# Substitutions in a minibinder against a bacterial RNA polymerase sigma factor

The target was an RNA polymerase sigma factor from Bacteria.

Target sequence: MKNRDFEEYYLKYRSLVVKVAMDRIGNYQVAQEICQKVFIAFYTNMERIEPAFVKAWLIRCTNNAVIDYMRMAQTKKEVLSTNSVSVDGNNLVEKSMELYQEKMYSRDLAGRIFREVRAVNEQWYEVLILCCVEGMSYAEAAKKLDISESVLRARLYRARVYIKEKFGDEYKECKL

Starting binder sequence: GLSEEEREEKREKFMKRVKSIKEKAEKLDDDDEEDKDKKFDLKSELILANFFYGQDGDTEEYLKVLRAL

Co-folded model of the target and the binder:
């Protein structure tokens, strides 16, 4: 269930998110507010984020939220000194998080690829994880999976064909 | 299948991308939290390069860079 999975991630990573924010901000109440916004954004996007990337996603989201908070604090100071149009600080953070979510979505392409490959063929997924993410040699991965290196190489080849056919155009656009 | 020219073009793109990622990673400070985030982004980029340009037998330099990230 999405809600149960979310609660597990929240318990696992909440203290890390608060610590990352506190190390930059130095204000516990603000760090807590950033943490809440980060986990709201995470909840909205968690189905798009491969589990292997969740920690990194949360750290990056937190750092960007800290940067946006600092930008809005500076902008609020400048607005007050110039008597210009008022801006809702919470609205600016919400808009900055939406822009960050769009960038994180396009950078989460690897995560979407893993989900799609796993849904199509779990054996392809297994060889991709061991060889391309965990850095095992073909011999080590084949031994772990109790298959020949020939079978392993065939699975990698077929997984790459599938990935290129399904995601190749999207990958080119992200890199450009 | 791919022609020999297409395979060589992909190998060249792959090795160029791996080298670029290696060079960017060497500029990062392991003790800087922002640089740790950048290392993870580089790892994601490296994995994607392997998916789209990697071929059987092209793994040695990839694994060296992956293990360093």
């Amino acid at each position: 269930m999405k809600n149960r999975d979310f609660e597990e991630y929240y318990l696992k990573y909440r203290s890390l998110v608060v610590k990352v924010a506190m190390d930059r901000i130095g204000n516990y109440q603000v760090a807590q507010e950033i943490c809440q916004k980060v986990f709201i954004a995470f909840y909205t996007n968690m189905e798009r984020i491969e589990p292997a990337f969740v920690k990194a996603w949360l750290i990056r989201c937190t750092n960007n939220a800290v940067i946006d908070y600092m930008r809005m604090a500076q902008t609020k100071k400048e607005v007050l000194s110039t008597n210009s149009v008022s801006v809702d600080g919470n609205n600016l953070v919400e808009k900055s998080m939406e822009l960050y979510q769009e960038k994180m979505y396009s950078r989460d392409l690897a995560g979407r690829i893993f989900r799609e490959v796993r849904a199509v063929n779990e054996q392809w997924y297994e060889v991709l994880i061991l060889c391309c993410v965990e850095g095992m040699s073909y011999a080590e991965a084949a031994k772990k999976l109790d298959i020949s290196e020939s079978v392993l190489r065939a699975r990698l080849y077929r997984a790459r064909v599938y990935i290129k056919e399904k995601f190749g155009d999207e990958y080119k656009e992200c890199k450009l | 299948g791919l022609s020999e020219e297409e395979r060589e073009e992909k190998r060249e793109k792959f090795m160029k991308r791996v080298k670029s990622i290696k060079e960017k990673a060497e500029k990062l400070d392991d003790d800087d939290e922002e640089d740790k985030d950048k290392k993870f982004d580089l790892k994601s980029e490296l994995i994607l390069a392997n998916f789209f340009y990697g071929q059987d037998g092209d793994t040695e330099e990839y694994l060296k860079v992956l293990r360093a990230l």

The structures and outcomes below are all computed, not measured: they are plausible predictions from a structural model that no experiment has yet checked.

## p.Arg17Tyr and p.Phe52Leu

The mutant carrying p.Arg17Tyr and p.Phe52Leu was much less likely to bind, by the model, so the starting design remained the incumbent. Arg17, in the binder's first helix, had sat near the target's Lys175, a like charge. Phe52, in the second helix, had filled a pocket formed by the target's Ile113, Ile163, Lys164, Phe167, Gly168 and Tyr171. The mutant could not be placed with confidence, so its contacts cannot be compared. Leucine is smaller than phenylalanine and lacks its ring, which may have left the pocket underfilled, but the two substitutions were not separated.

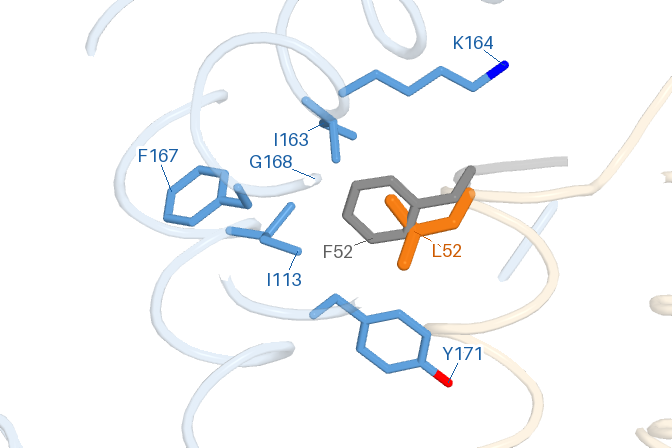
Close-up of p.Phe52Leu with the target's Ile113, Ile163, Lys164, Phe167, Gly168 and Tyr171; the old side chain is gray, the new one orange and the target's residues blue. Dashes in these pictures mark polar contacts in a single prediction; the text follows the consensus of the predictions, so the two can differ.

## p.Ala49Val and p.Gln55Asp

Together, p.Ala49Val and p.Gln55Asp were computed to be favorable, and this mutant became the incumbent. Residue 49, in helix 2, made only marginal contact with the target's Tyr171 before and after. Residue 55 lies in the loop after that helix. As glutamine it had grazed the target's Arg160; as aspartate its backbone hydrogen-bonded to Tyr138 and Arg160. An acidic side chain beside an arginine is a sensible charge match and may have helped, though the modelled bonds came from the backbone. Nearby, the backbone of Asp56 gained a hydrogen bond to Arg153, and Leu63 gained contact with Met136.

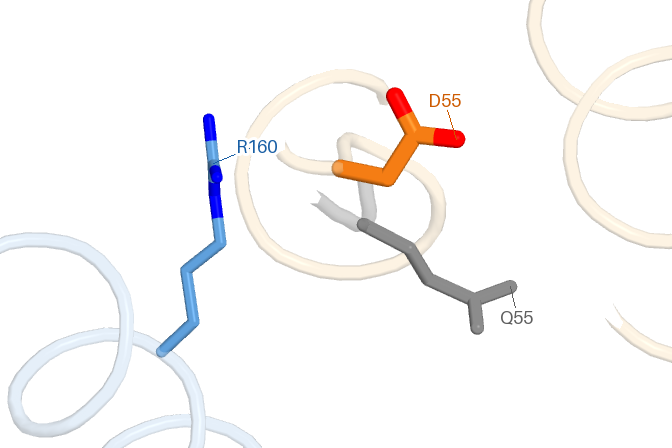
Close-up of p.Gln55Asp with the target's Arg160.

## p.Glu45Pro and p.Asp55Leu

With p.Glu45Pro and p.Asp55Leu, predicted binding was far weaker, and the incumbent was kept. Glu45, in helix 2, had no steady contact with the target, whereas Asp55 supplied the backbone hydrogen bonds to Tyr138 and Arg160. No reliable placement was obtained for the mutant. Proline tends to break helices, so p.Glu45Pro may have disturbed the segment that carries much of the interface; p.Asp55Leu also removed a negative charge near Arg160. Their shares cannot be told apart.

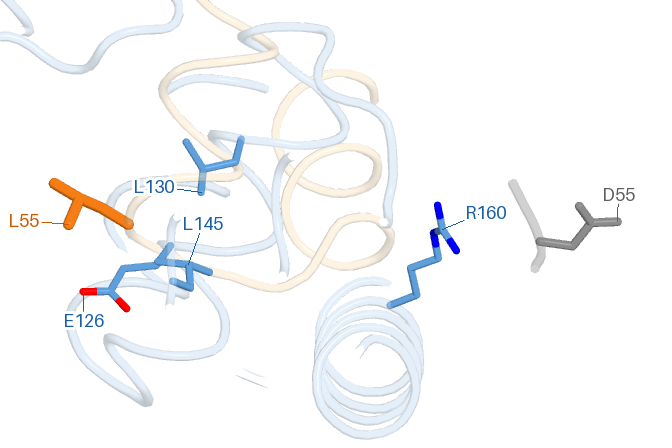
Close-up of p.Asp55Leu, the mutant laid onto the earlier design's pose, with the target's Glu126, Leu130, Leu145 and Arg160.

## p.Phe52Met and p.Leu66Gly

The double mutant p.Phe52Met and p.Leu66Gly was computed to be unfavorable, and the incumbent stood. Met52 still touched the target's Phe167, Gly168 and Tyr171 but lost Ile113, Ile163 and Lys164. In helix 3, Leu66 had rested against Val133, and glycine, with no side chain, left nothing there. Lost nonpolar contact at both sites probably contributed, in unknown proportions.

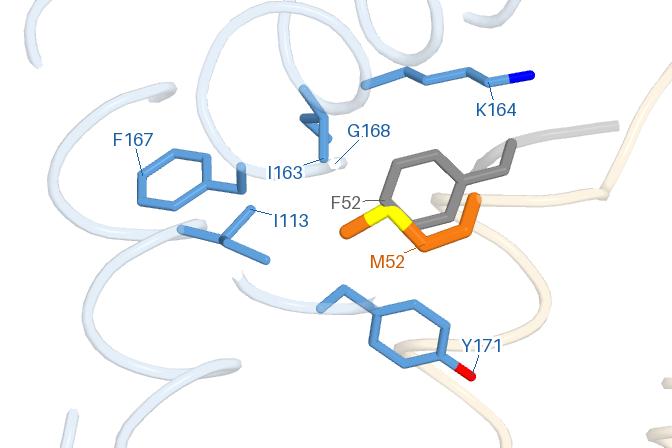
Close-up of p.Phe52Met with the target's Ile113, Ile163, Lys164, Phe167, Gly168 and Tyr171.

## p.Lys39Arg and p.Tyr53Trp

The mutant with p.Lys39Arg and p.Tyr53Trp was computed to be neutral, and the incumbent was retained. Residue 39, in helix 2, had no steady contact as either lysine or arginine. Tyr53, near the end of the same helix, had lain against the target's Tyr171, and tryptophan made only slight contact there. The like-charge proximity of Arg17 to Lys175 also disappeared. Position 53 seemed to tolerate exchange of one aromatic side chain for another, although a small effect could have been masked by the paired change.

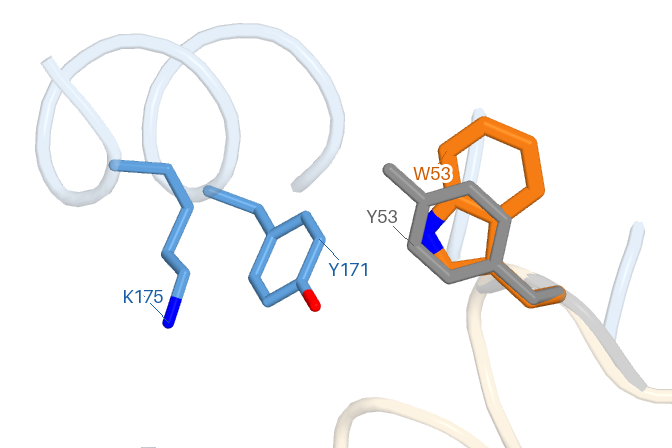
Close-up of p.Tyr53Trp with the target's Tyr171 and Lys175.

## p.Lys43Val and p.Thr59Trp

Introducing p.Lys43Val and p.Thr59Trp was computed to be strongly unfavorable, and the mutant was not carried forward. Lys43, in helix 2, had only brushed the target's Val133, and valine had no steady contact. Thr59, in helix 3, had touched Tyr138; Trp59 reached Cys131 and Cys132 as well. That gain came with losses elsewhere: Ile47 left Val133, and the backbones of Asp55 and Asp56 lost their hydrogen bonds to Arg160 and Arg153. The bulk of tryptophan may have pushed neighboring contacts out of register.

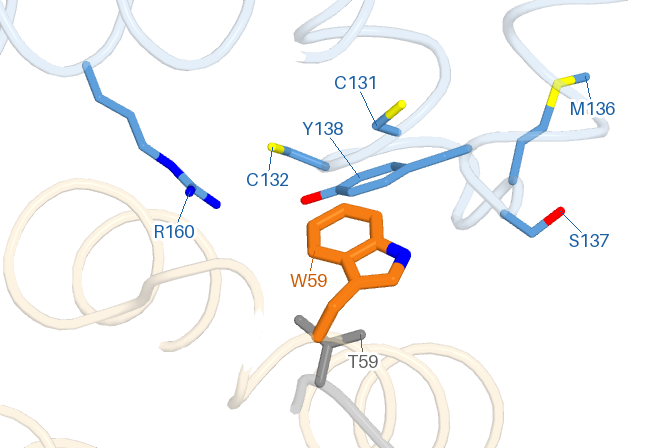
Close-up of p.Thr59Trp, the old binder laid onto the new pose, with the target's Cys131, Cys132, Met136, Ser137, Tyr138 and Arg160.

## p.Lys36Arg, p.Phe51Leu and p.Leu63Asn

The triple mutant p.Lys36Arg, p.Phe51Leu and p.Leu63Asn was more likely to bind, by the model, and replaced the incumbent. Residue 36, in helix 2, had no steady contact in either form. On the same helix, Phe51 had met the target's Ile113, Phe114, Leu128, Cys132 and Ile163; Leu51 kept Ile113, Phe114 and Ile163. In helix 3, Leu63 had touched Gly135, Met136 and Ser137, while the side chain of Asn63 hydrogen-bonded to the backbone of Gly135 and still touched that residue. A polar side chain suits an exposed backbone group, which may explain part of the gain, but no substitution was tested alone.

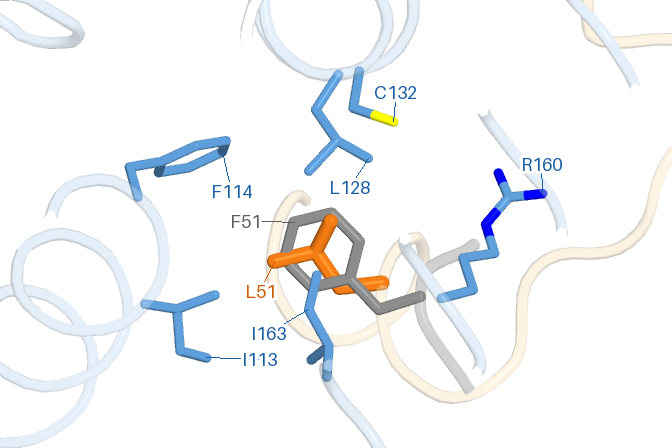
Close-up of p.Phe51Leu with the target's Ile113, Phe114, Leu128, Cys132, Arg160 and Ile163.

## p.Asp41Asn and p.Asn63Thr

For p.Asp41Asn with p.Asn63Thr, predicted binding was about as strong as before, and the incumbent stayed. In helix 2, Asp41 had formed a salt bridge with the target's Arg107, and uncharged asparagine made no steady contact. Thr63 kept both the side-chain hydrogen bond to the backbone of Gly135 and the packing there, as expected of another small polar residue. Leu51 also gained contact with Cys132. The contacts do not show why losing the salt bridge cost so little.

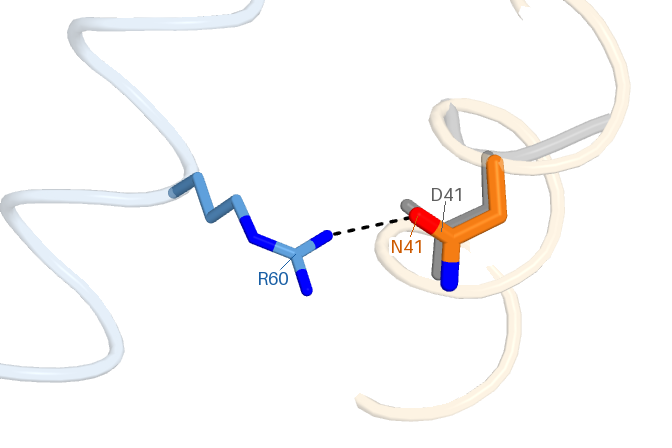
Close-up of p.Asp41Asn, the old binder laid onto the new pose, with the target's Arg60.

## p.Asp37Tyr and p.Tyr62Leu

The mutant combining p.Asp37Tyr and p.Tyr62Leu was less likely to bind, by the model, and the incumbent was kept. Asp37, in helix 2, had paired with the target's Arg60; Tyr37 instead packed against Ile59 and hydrogen-bonded to its backbone. In helix 3, the side chain of Tyr62 had hydrogen-bonded to the backbone of Cys132 and packed on that residue, and Leu62 had no steady contact. Asp55 gained salt bridges with Arg160 and Lys164, but backbone hydrogen bonds from Asp55 to Arg160 and from Asp56 to Arg153 were lost, as was the contact of Thr59 with Tyr138. Leucine cannot replace tyrosine's hydrogen bond, a likely part of the cost.

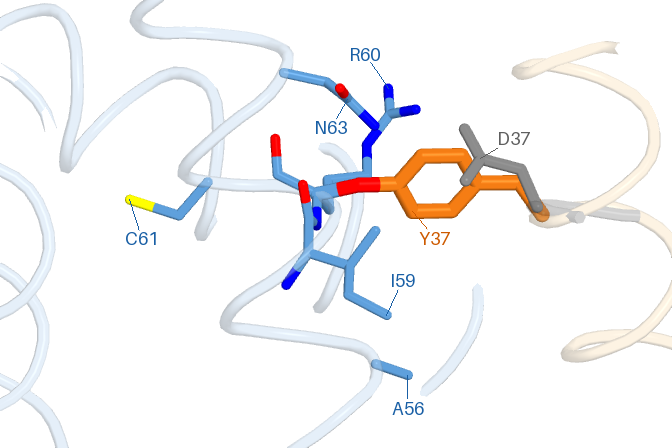
Close-up of p.Asp37Tyr, the old binder laid onto the new pose, with the target's Ala56, Ile59, Arg60, Cys61 and Asn63.

## p.Glu33Arg, p.Leu51Gln and p.Tyr62Phe

Combining p.Glu33Arg, p.Leu51Gln and p.Tyr62Phe was computed to be strongly unfavorable, leaving the incumbent in place. Residue 33, in helix 2, had no steady contact before or after. Gln51 gave up the target's Ile113 and Phe114, touching Arg160 and Ile163 instead. Phe62, without tyrosine's hydroxyl, lost the hydrogen bond and only grazed Cys131 and Cys132. The hydrogen bond from Asn63 to Gly135 vanished too. Polar glutamine was probably a poor match for the nonpolar surroundings of position 51, though the three effects remain entangled.

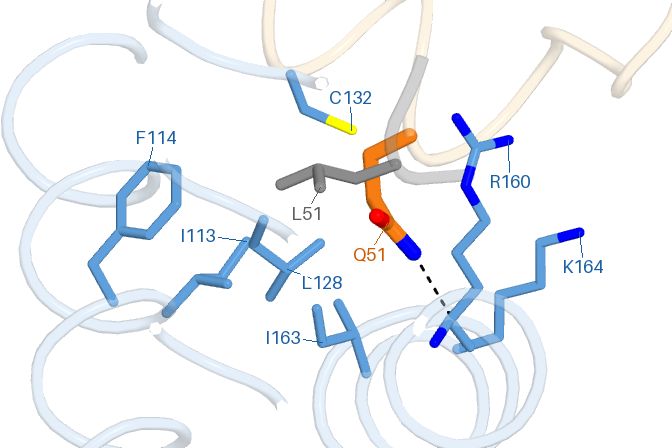
Close-up of p.Leu51Gln with the target's Ile113, Phe114, Leu128, Cys132, Arg160, Ile163 and Lys164.

## p.Ile47Val, p.Phe52Tyr and p.Asp56Ala

Predicted binding was much weaker in the mutant with p.Ile47Val, p.Phe52Tyr and p.Asp56Ala, and the incumbent stood. In helix 2, Val47 kept isoleucine's contacts with the target's Phe114 and Val133. Tyr52 still packed on Ile113, Ile163 and Tyr171, and its side chain hydrogen-bonded to the backbone of Phe167, but its packing on Lys164, Phe167 and Gly168 was gone. In the loop, residue 56 lost its backbone hydrogen bond to Arg153. Tyrosine's added hydroxyl may have fitted poorly in a largely nonpolar pocket; the loop change may have mattered as well.

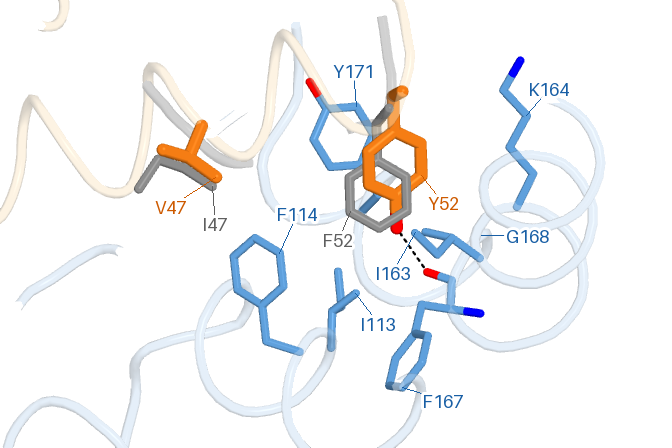
Close-up of p.Phe52Tyr and p.Ile47Val with the target's Ile113, Phe114, Ile163, Lys164, Phe167, Gly168 and Tyr171.

## p.Lys39Leu and p.Ser44Ile

The pair p.Lys39Leu and p.Ser44Ile was computed to be favorable, and this mutant became the new incumbent. Both residues lie in helix 2. Leu39 made slight contact with the target's Arg60, where lysine had made none that was steady. Ser44 had touched only Arg107, whereas Ile44 packed against Phe53, Ser106 and Arg107. The larger nonpolar side chain probably gained from lying beside Phe53. Asp30 and Asp31 also came to rest on Ile67, with Asp31 forming a salt bridge with Arg71, while Leu66 lost Val133.

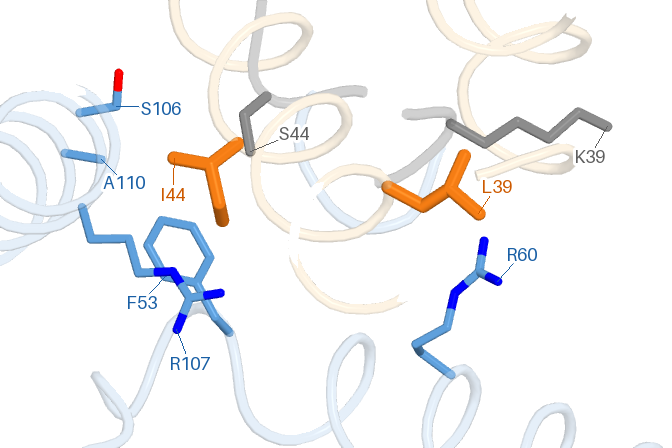
Close-up of p.Ser44Ile and p.Lys39Leu with the target's Phe53, Arg60, Ser106, Arg107 and Ala110.

## p.Asp41Phe, p.Ile47Met and p.Tyr53Pro

The mutant bearing p.Asp41Phe, p.Ile47Met and p.Tyr53Pro was far less likely to bind, by the model, and was set aside. All three sites lie in helix 2. In the incumbent, Asp41 paired with the target's Arg107 and touched Lys103, Ile47 packed on Phe53, Phe114 and Val133, and Tyr53 lay against Tyr171. No trustworthy placement emerged for the mutant. Proline's poor fit within helices is one plausible cause, but the other two changes cannot be excluded.

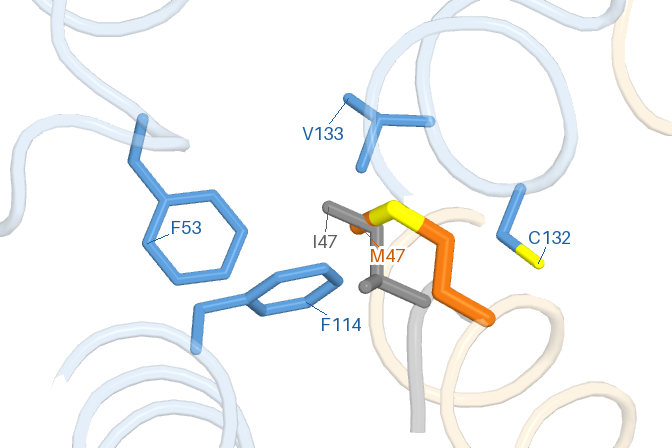
Close-up of p.Ile47Met with the target's Phe53, Phe114, Cys132 and Val133.

## p.Arg36Glu and p.Asp56Ile

Changing two sites, p.Arg36Glu and p.Asp56Ile, was computed to be strongly unfavorable, and the incumbent remained. By this stage Arg36, in helix 2, formed a salt bridge with the target's Asp68 and a side-chain hydrogen bond to the backbone of Asn64, despite the nearby like charge of Arg71. Glu36 only skimmed Arg60 and Asn64. Reversing the charge removed the attraction to Asp68, a probable contributor. Ile56 again lacked the backbone hydrogen bond to Arg153, and Asp31 lost its salt bridge with Arg71.

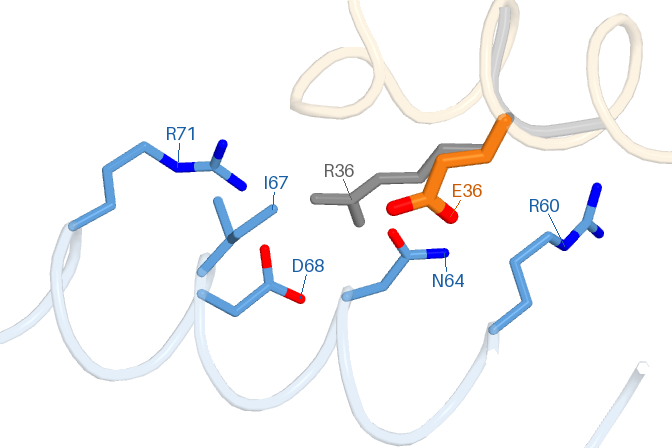
Close-up of p.Arg36Glu with the target's Arg60, Asn64, Ile67, Asp68 and Arg71.

## p.Asp41Glu, p.Phe52Asp and p.Asn63Ser

With p.Asp41Glu, p.Phe52Asp and p.Asn63Ser, predicted binding was far weaker, and the incumbent was retained. Glu41 touched the target's Lys103 and Met104 but no longer paired with Arg107. Asp52 kept only Tyr171 of the pocket that Phe52 had filled. Ser63 preserved the hydrogen bond to the backbone of Gly135 and the packing there. A small, charged side chain is a poor substitute for phenylalanine among nonpolar residues, so p.Phe52Asp is a likely, though unisolated, source of the loss. Contacts of Asp30 and Asp31 with Ile67 also disappeared.

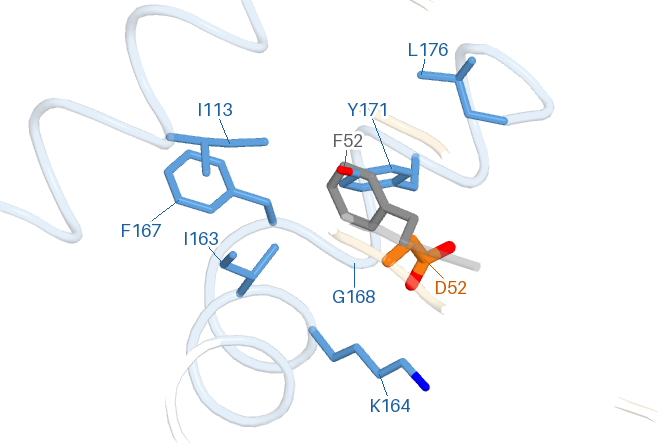
Close-up of p.Phe52Asp with the target's Ile113, Ile163, Lys164, Phe167, Gly168, Tyr171 and Leu176.

## p.Leu51Asp, p.Asp56Gln and p.Asn63Ile

The triple mutant p.Leu51Asp, p.Asp56Gln and p.Asn63Ile was much less likely to bind, by the model, and the incumbent was kept. The binder settled in a different pose, which limits comparison residue by residue. Leu51 had packed on the target's Ile113, Phe114, Cys132 and Ile163; Asp51 instead paired with Arg107 and touched Ala110. Gln56 had no steady contact, and Ile63 moved to Leu99 and Glu102, away from Gly135. A charge at position 51 was probably incompatible with its former nonpolar site.

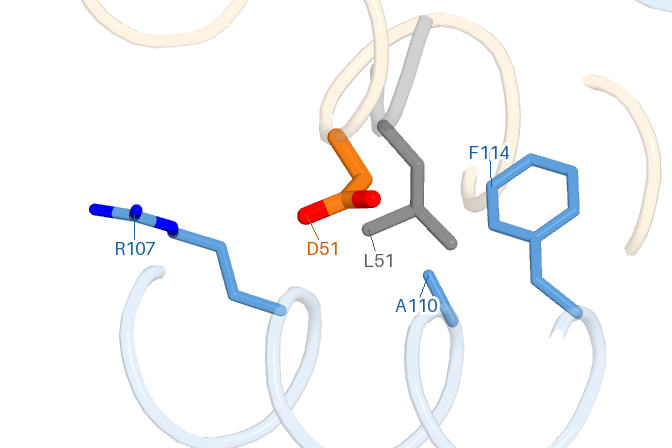
Close-up of p.Leu51Asp, the old binder laid onto the new pose, with the target's Arg107, Ala110 and Phe114.

## p.Arg36Lys, p.Ile44Leu and p.Leu51Lys

The mutant with p.Arg36Lys, p.Ile44Leu and p.Leu51Lys was computed to be strongly unfavorable, and the incumbent was unchanged. The pose shifted here too. Lys36 had no steady contact in place of arginine's links to the target's Asn64 and Asp68. Leu44 packed on Ile163 and Tyr171 rather than Phe53, Ser106 and Arg107. Lys51 lay close to Arg107, a like charge, which may have added repulsion to the loss of nonpolar packing.

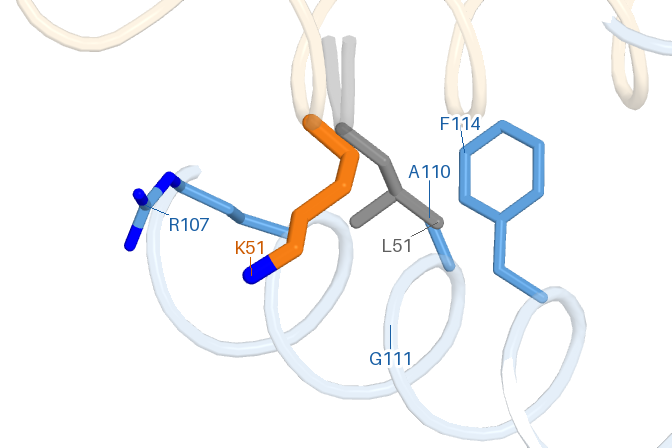
Close-up of p.Leu51Lys, the old binder laid onto the new pose, with the target's Arg107, Ala110, Gly111 and Phe114.

## The best design

The best design overall was therefore the mutant that took up p.Lys39Leu and p.Ser44Ile on top of the earlier favorable changes. Its predicted binding was far stronger than that of the starting design, and its interface was modelled with confidence.

Final binder sequence: GLSEEEREEKREKFMKRVKSIKEKAEKLDDDDEEDRDKLFDLKIELILVNLFYGDDGDTEEYNKVLRAL

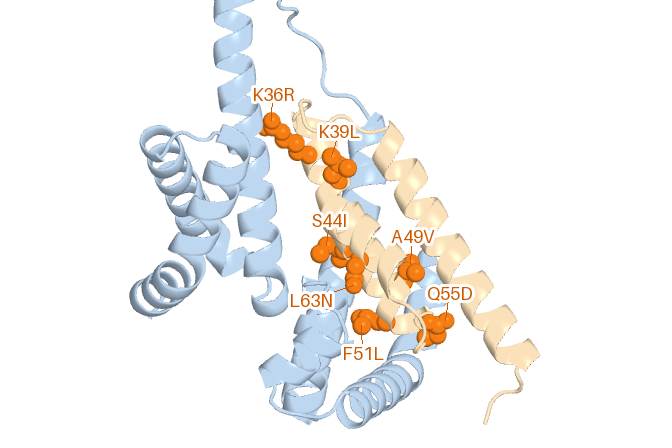
The whole final complex, with the target pale blue, the binder pale orange and the side chains that differ from the start shown as orange spheres.

## What this target wants from a binder

The predictions favor a second helix with a nonpolar face. Position 52 appears to want phenylalanine: leucine, methionine, tyrosine and aspartate all appeared in weaker mutants, though never alone. Position 51 suits leucine, while glutamine, aspartate and lysine accompanied large losses. Isoleucine is favored at 44, beside the target's Phe53, and is the best-supported choice at 47, where valine and methionine were tried only in unfavorable combinations.

Around this core, polar groups need specific partners. Arginine at 36 can reach the target's Asp68 and Asn64. Tyrosine at 62 serves the backbone of Cys132, and a small polar residue at 63, preferably asparagine, serves that of Gly135; threonine appeared equivalent. Aspartate at 55 accompanied a gain near Arg160. Aspartate at 56 is the safer choice, since every replacement lost the backbone hydrogen bond to Arg153, always alongside other changes. The salt bridge from position 41 to Arg107 seems less critical, because asparagine was tolerated there.

The predictions advise against proline within helix 2, charged or polar side chains at 51 and 52, and tryptophan at 59. Because nearly every verdict rests on combined substitutions, single changes at these positions would be the most informative next test.